Mutations in a minibinder against a HIT domain-containing protein

Target, a HIT domain-containing protein: MKDCVFCKIVTGKIPSYKVYEDNDFMGFLDIAPLNPGNVLLIPKTHYHWVYDAPNMGKYFEVARKIGIAAQKAVGAHSINFLTLGYEVPHAHIRIIPRFDNDGHTDGIRLSAVKKIAPDEMKKIAEHILKNIKSQMSKVKST

Starting binder: QSALVDNSEVAGATEEELARLAREYLEAFGREFGLTEEEIEDSLDYYLEQFEALAEEARRLAQ

Modelled complex:
Amino acid sequence: MKDCVFCKIVTGKIPSYKVYEDNDFMGFLDIAPLNPGNVLLIPKTHYHWVYDAPNMGKYFEVARKIGIAAQKAVGAHSINFLTLGYEVPHAHIRIIPRFDNDGHTDGIRLSAVKKIAPDEMKKIAEHILKNIKSQMSKVKST
Amino acid sequence: QSALVDNSEVAGATEEELARLAREYLEAFGREFGLTEEEIEDSLDYYLEQFEALAEEARRLAQ
Repeated sequence: MKDCVFCKIVTGKIPSYKVYEDNDFMGFLDIAPLNPGNVLLIPKTHYHWVYDAPNMGKYFEVARKIGIAAQKAVGAHSINFLTLGYEVPHAHIRIIPRFDNDGHTDGIRLSAVKKIAPDEMKKIAEHILKNIKSQMSKVKST
Repeated sequence: QSALVDNSEVAGATEEELARLAREYLEAFGREFGLTEEEIEDSLDYYLEQFEALAEEARRLAQ
């Protein structure tokens, strides 16, 4: 398939703060985050649009699981989901924690990128991973 | 579980290779975020710092 930055992240050619992986999907922190805990959830196979990916229901179920984990990890009051694909044509769900006065107001401003130090990025990733594992354990026990 | 060790392919990367990766990432995302070429240049050190930290962790885990 054609080479892209998300395909390179999937193969490890570009490093990432990975917070989720299964057979179909990979989730990692956006290093150009719109807020702390902003995760990108992508299919490991290259599809252009989110709606081109097979198993669309599972895709959003995983997005929900990650979103709850990220919200808890960073103390956000809510989570937004956004999908685009004009500049990076590899399907991705942006999972965006929201805070009061975060620069986004009633919508997401793509230019309102935050800078977060690597030590804090690592801590956020570790908290999200821990929270996801906790959710998966509870589901198995039911 | 092994999320942090998945960066093993960049454990041996030079600073120049990591800078190239950081620029490639910024150029792919910069237009979607509305970044100018000057803003991309001004941000390069930040993204390089991110990739250097991930590579350093990968080297540490590989020992």

All structures and binding outcomes described here are computed predictions, not measurements.

1. V10I is predicted to weaken binding relative to the starting binder, which remains the working design. Binder V10 lies in a loop against target P15. The slightly larger isoleucine keeps that contact, while binder F29 separates from target V88. The local contacts do not explain the decline.

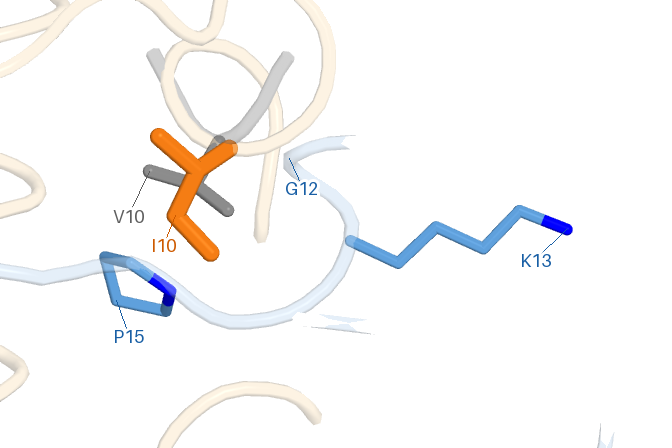
V10I near target G12, K13 and P15, with the old side chain in gray, the new one in orange and target residues in blue. Here and below, any dashes link polar atoms that lie close in one sampled model; only those that persist from model to model count as bonds in the text.

2. Should the binder carry Y47F/F51M, its affinity is expected to hold roughly steady. In binder helix 2, F47 meets target I31 and A32 as the tyrosine does, while M51 keeps target I14 and P15 but loses I31. Hydrogen bonds from binder N7 to the target S16 backbone and from binder Q50 to target Y17 also disappear, with no evident net cost. The pair is not carried forward.

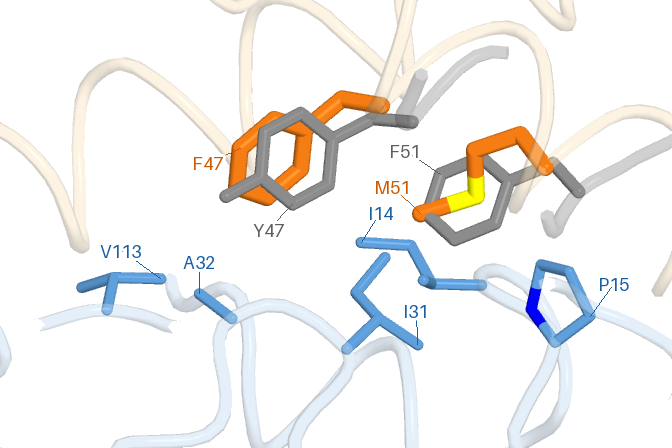
Y47F/F51M with target I14, P15, I31, A32 and V113.

3. R31H has little or no predicted effect on binding. The binder's loop arginine rests against target E87, which the shorter histidine only grazes. Binder F29 gains a contact with target V5 and binder Y25 loses one with target I9, changes that may offset each other. The working design keeps R31.

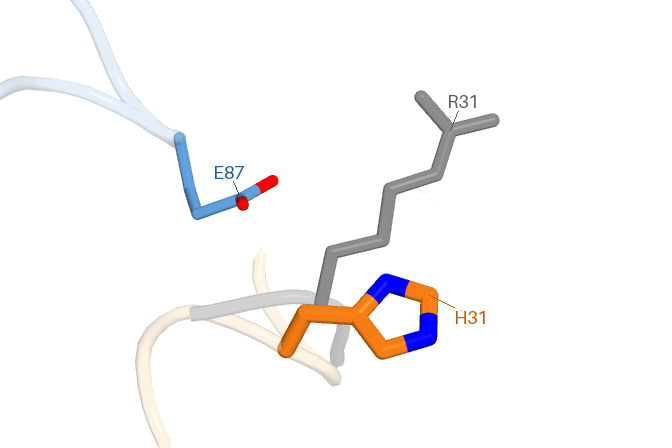
R31H beside target E87.

4. The expected effect of F51I on affinity is detrimental. From binder helix 2, the F51 ring covers a hydrophobic patch formed by target I14, P15 and I31. The variant cannot be placed reliably on the target, so its contacts are unknown, but the shorter, branched isoleucine plausibly cannot span the patch. F51 stays.

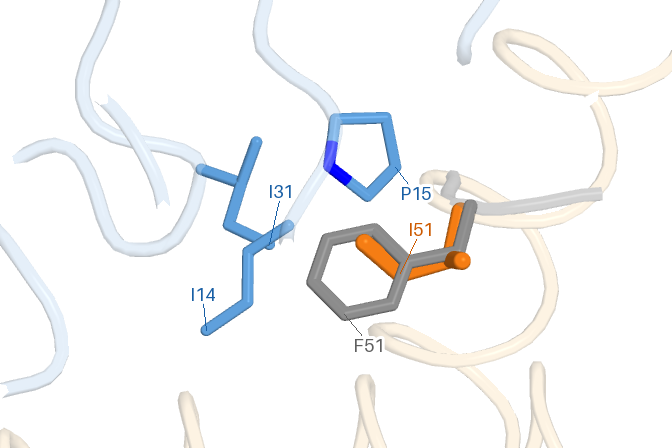
F51I with target I14, P15 and I31.

5. On this prediction, Y25N/Y47M would make binding weaker. Y25, in binder helix 1, contacts target I9 and I31 and hydrogen-bonds to target D30, while binder Y47 lies against target I31 and A32. No dependable binding arrangement emerges for the variant. Removing both rings from around target I31 may cost too much hydrophobic contact, but the mutations' effects cannot be separated. Neither is kept.

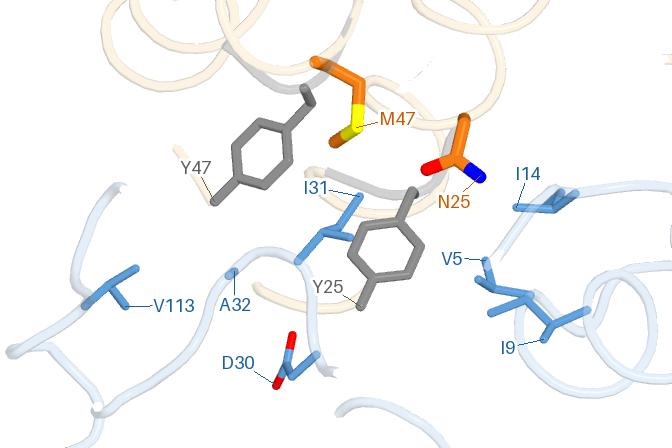
Y25N/Y47M among target residues including I9, D30, I31 and A32.

6. With E9F, the binder's affinity is predicted to fall. Binder E9, in a loop, skims target T11, G12 and K13. Phenylalanine settles against target G12, and binder F33 loses target V113. A glycine offers little surface for burying a ring, which may leave a hydrophobic group exposed where a charged one is better suited. The working design is unchanged.

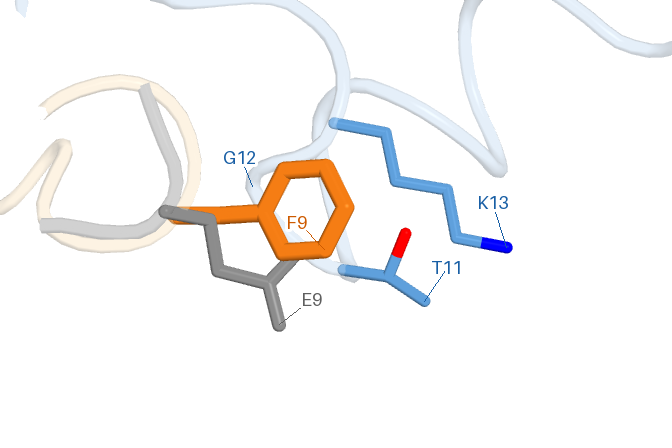
E9F alongside target T11, G12 and K13.

7. Q50H is modelled as strongly favorable for binding. In binder helix 2, Q50 hydrogen-bonds to target Y17 and the I116 backbone and touches target I31 and P118. Histidine preserves all of this and adds packing against target Y17 and M121, suggesting that its flat, polar ring fills the site better while satisfying the same partners. Elsewhere, binder L4 gains target K18, Y20 and E21, binder Y25 releases target D30 and I31, and binder Y47 releases target A32. This variant becomes the working design.

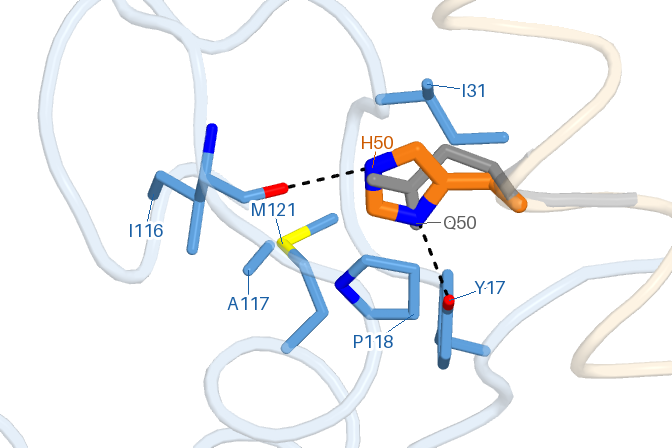
Q50H with target Y17, I31, I116, P118 and M121.

8. The predicted effect of S2D/Y46K on affinity is detrimental. Binder loop position 2 has little target contact with either residue. Y46, in binder helix 2, hydrogen-bonds to the backbone of target I31 and I116 and lies against I31 and K115. Lysine retains only the contact with target K115, placing like charges together, and binder L4 loses its newly gained contacts. Position 46 is the likelier cause, although the pair does not isolate it. Both mutations are dropped.

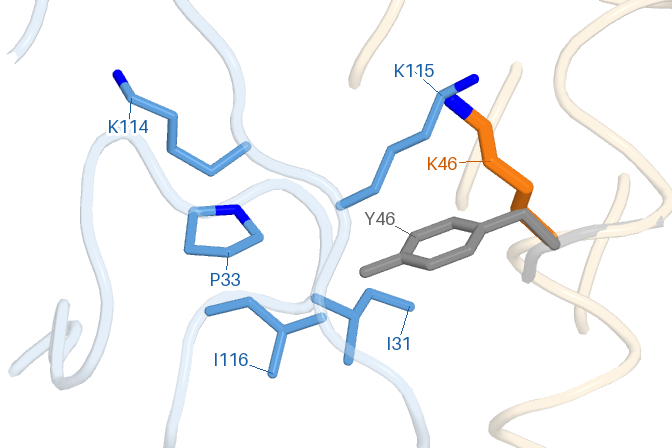
Y46K with target I31, P33, K114, K115 and I116.

9. On this prediction, L4V/N7Y would make binding much weaker. In the binder's N-terminal loop, L4 lies along target K18 to E21 and L129, while N7 touches target P15 and hydrogen-bonds to K18 and the S16 backbone. Valine makes no lasting contact, tyrosine merely brushes target G12 and K18, and binder E9 leaves target G12 and K13. The loop appears to disengage, through either mutation or both, and the variant is set aside.

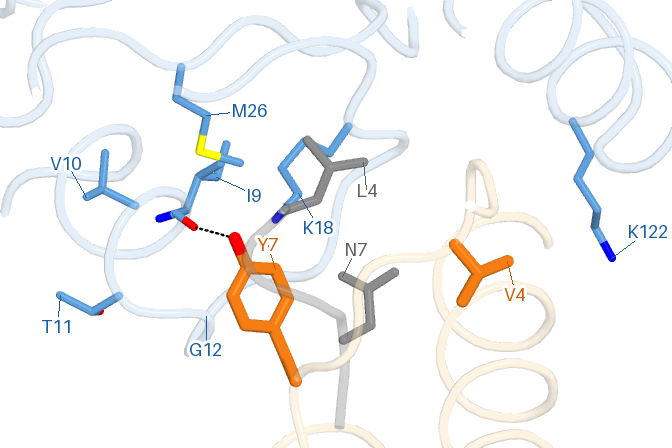
L4V/N7Y with target residues including T11, G12 and K18.

10. Should the binder carry L54F, its predicted affinity falls sharply. L54, in binder helix 2, sits against target P15, S16 and Y17. Phenylalanine keeps these and also reaches target I31. Binder L4 loses target K18, Y20 and E21, while binder A3, D6 and Y25 pick up target L129, K18 and I14, respectively. The ring may be too bulky for the site, although the contacts do not clearly account for so large a drop. L54 is retained.

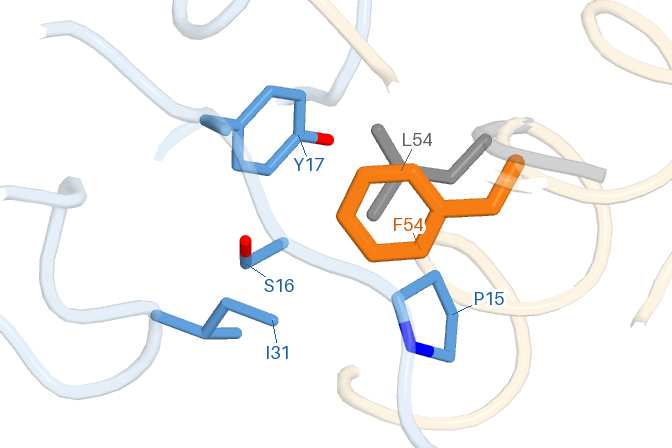
L54F with target P15, S16, Y17 and I31.

11. F51I, now in the presence of binder H50, is computed to be strongly unfavorable. Isoleucine touches only target P15, giving up I14 and I31, and binder L4 again loses target K18, Y20 and E21. This supports the inference from variant 4 that the patch needs a longer reach. The methionine tolerated in variant 2 still extends to target I14. The working design keeps F51.

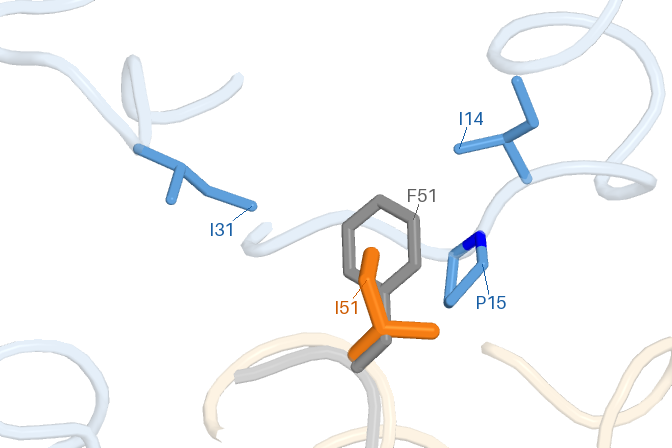
F51I shown against target I14, P15 and I31.

12. The expected effect of N7Q/A53D on affinity is severely detrimental. In the binder loop, Q7 keeps target P15 and the S16 backbone hydrogen bond and adds packing with S16, but loses the hydrogen bond to target K18. In binder helix 2, D53 still meets target P118 but brings a negative charge close to target D119. Binder L4 also loses contacts, while binder D6 pairs with target K18 near the like-charged E21. Repulsion and the altered loop could both contribute, and neither mutation is adopted.

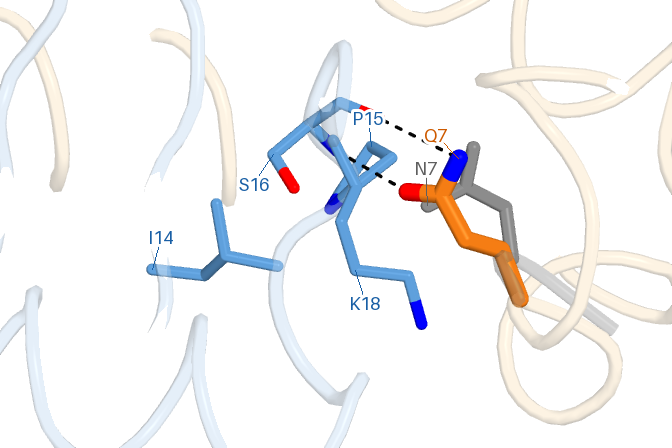
N7Q with target I14, P15, S16 and K18.

13. H50F is predicted to make binding weaker. Phenylalanine occupies the same site among target Y17, I31, P118 and M121, but cannot form histidine's hydrogen bonds to Y17 and the I116 backbone. Binder Y46 also loses its packing and backbone hydrogen bond with target I31. Taken with the original glutamine, this suggests that position 50 benefits from a ring and polar atoms together. H50 stays.

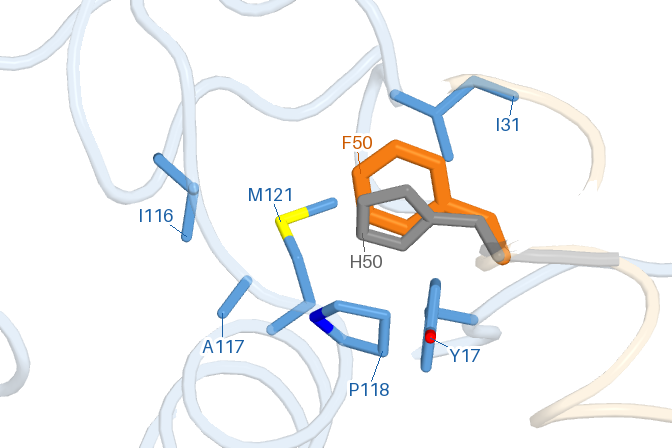
H50F with target Y17, I31, I116, P118 and M121.

14. With S2D alone, affinity is expected to stay about level. Binder S2 makes only glancing contact with target E21, whereas aspartate forms a salt bridge with target K133. An ion pair near a chain end may be too exposed and mobile to add much. The result points to Y46K as the harmful mutation in variant 8. S2D is not carried forward.

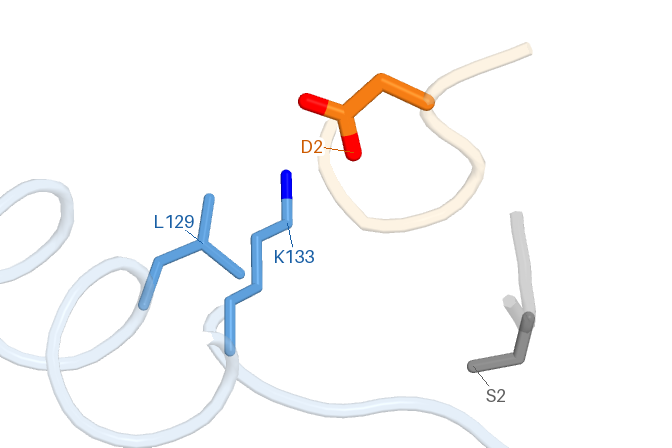
S2D near target L129 and K133, with the earlier binder superimposed on the new pose.

15. E24Q/G34N is modelled as unfavorable for binding. E24, in binder helix 1, lies against target V5 and K8 and forms a salt bridge with K8. Neutral glutamine makes only a hydrogen bond to that lysine. Binder loop position 34 has no stable target contact in either form. The lost charge pair is a plausible cause, although replacing glycine could also strain the loop. The working design is unchanged.

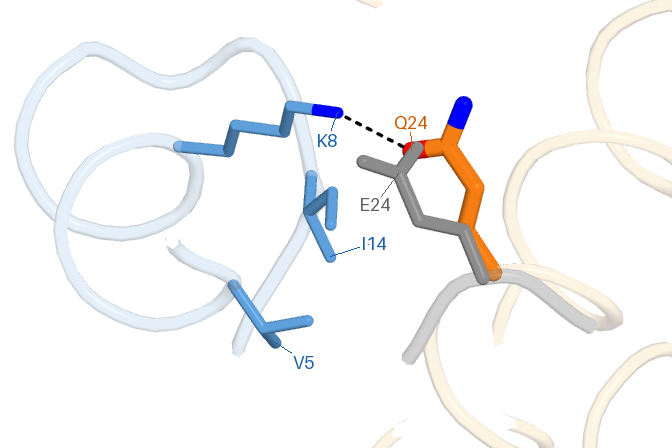
E24Q with target V5, K8 and I14.

16. The computed effect of F29L/E49K on affinity is detrimental. F29, in binder helix 1, contacts target F6, L40 and V88, of which leucine reaches only F6. In binder helix 2, E49 rests on target P118, which lysine scarcely meets. Packing thins at both sites, so the loss cannot be assigned to either mutation. Neither is retained.

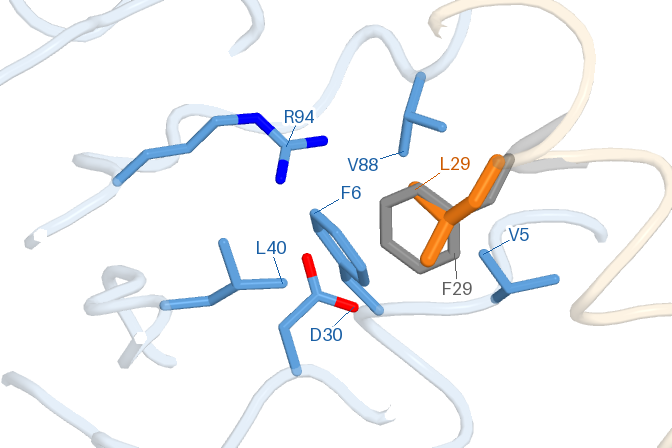
F29L with target residues including F6, L40 and V88.

17. On this prediction, Y46D would weaken binding. Aspartate forms a salt bridge with target K115 but gives up the packing against target I31 and the hydrogen bonds to the I31 and I116 backbone. Since lysine also fares poorly here, the tyrosine's reach and backbone hydrogen bonding probably matter more than charge. The working design keeps Y46.

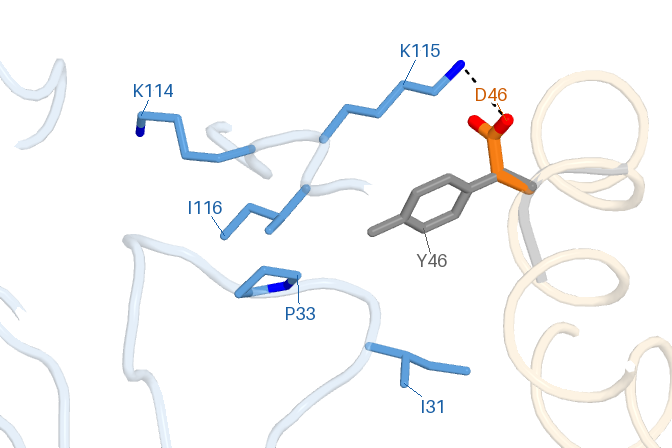
Y46D with target I31, P33, K114, K115 and I116.

18. Should the binder carry F29D/E32D, its affinity is predicted to rise. Binder F29 gives up target F6, L40 and V88, with D29 only skirting target A32, E87 and V88. Binder loop residue E32 touches target E87 and hydrogen-bonds to H92, whereas D32 has no persistent partner. These losses do not explain an improvement. The benefit may be indirect, since binder Y25 regains target I31 and binder R31 settles against target A32, albeit near the like-charged target R94. Binder L4 loses target K18, Y20 and E21 here too, so those contacts appear dispensable. Neither mutation can be credited alone, and both enter the working design.

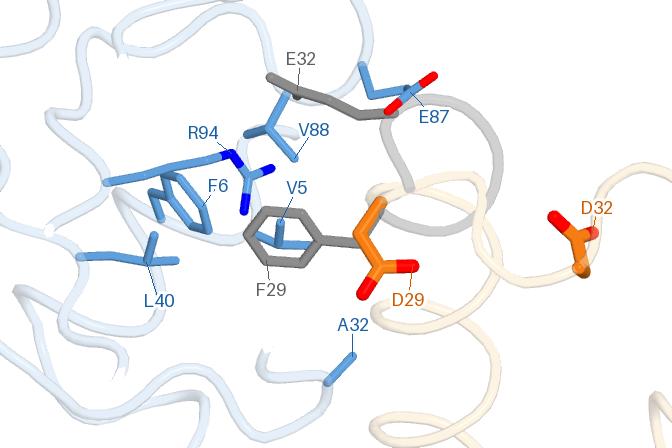
F29D/E32D with target residues including F6, A32, L40, E87, V88 and R94.

19. A3P/L54F is predicted to be strongly unfavorable. Binder loop residue A3 only grazes the target, whereas P3 contacts target A125, E126 and L129 and makes a main-chain hydrogen bond with target K18. F54 meets target P15, S16 and Y17, as leucine does. Binder R31 and Y46 gain contacts, while binder E9 loses target G12 and binder Y25 loses target F6. The contacts leave the large decline unexplained, though variant 10 makes L54F the likelier source. The pair is not kept.

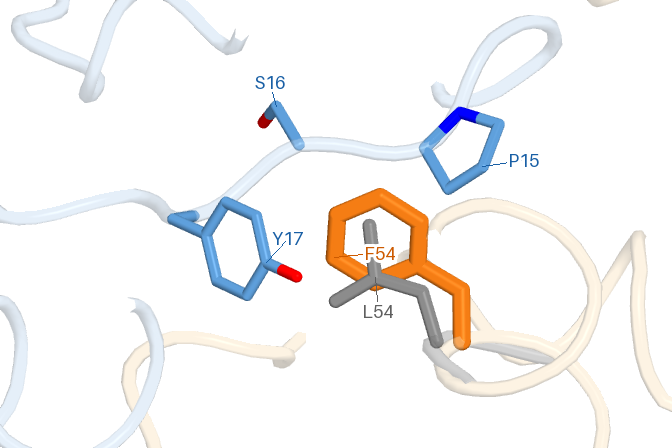
L54F with target P15, S16 and Y17.

The best design overall is variant 18, which carries F29D/E32D/Q50H. Its interface is modelled with confidence, and it is predicted to bind far better than the starting binder.

Final binder: QSALVDNSEVAGATEEELARLAREYLEADGRDFGLTEEEIEDSLDYYLEHFEALAEEARRLAQ

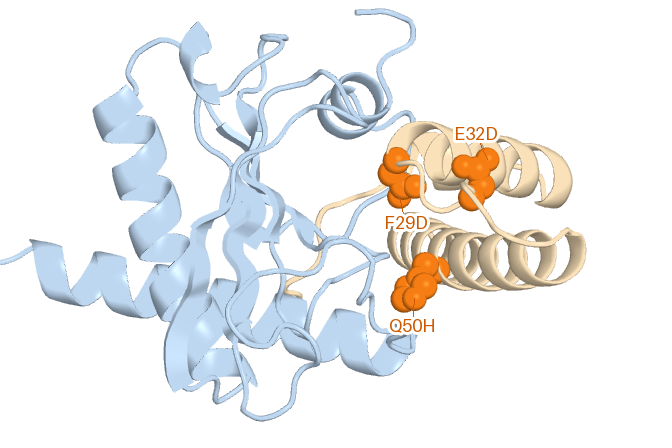
The final complex, with the target in pale blue, the binder in pale orange and the side chains changed by F29D/E32D/Q50H as orange spheres.

The predictions favor a binder whose helix 2 covers target I14 to Y17, I31 and K115 to M121, combining packing with hydrogen bonds to the target backbone. Histidine is the best residue tried at binder position 50, apparently because it both fills the site and bonds to target Y17 and I116. Position 46 favors tyrosine, which reaches the backbone of target I31 and I116. Position 51 favors a hydrophobic side chain long enough to cover target I14 and P15, and position 54 favors leucine over an aromatic ring.

Around this core, evidence from paired mutations supports keeping binder N7 against the target S16 backbone, an acidic residue at position 24 opposite target K8, and aromatic rings at positions 25 and 47 beside target I31. Aspartates at binder positions 29 and 32 are favored as a pair, despite making little direct contact.

The predictions argue against a charged residue at binder position 46, a nonpolar ring at 50, isoleucine at 51, and added bulk at 9, 10 or 54. Less certainly, they disfavor an acid at position 53 near target D119. A new salt bridge or extra contact is not enough in itself to improve predicted binding, particularly when it displaces the packing and hydrogen bonds of helix 2.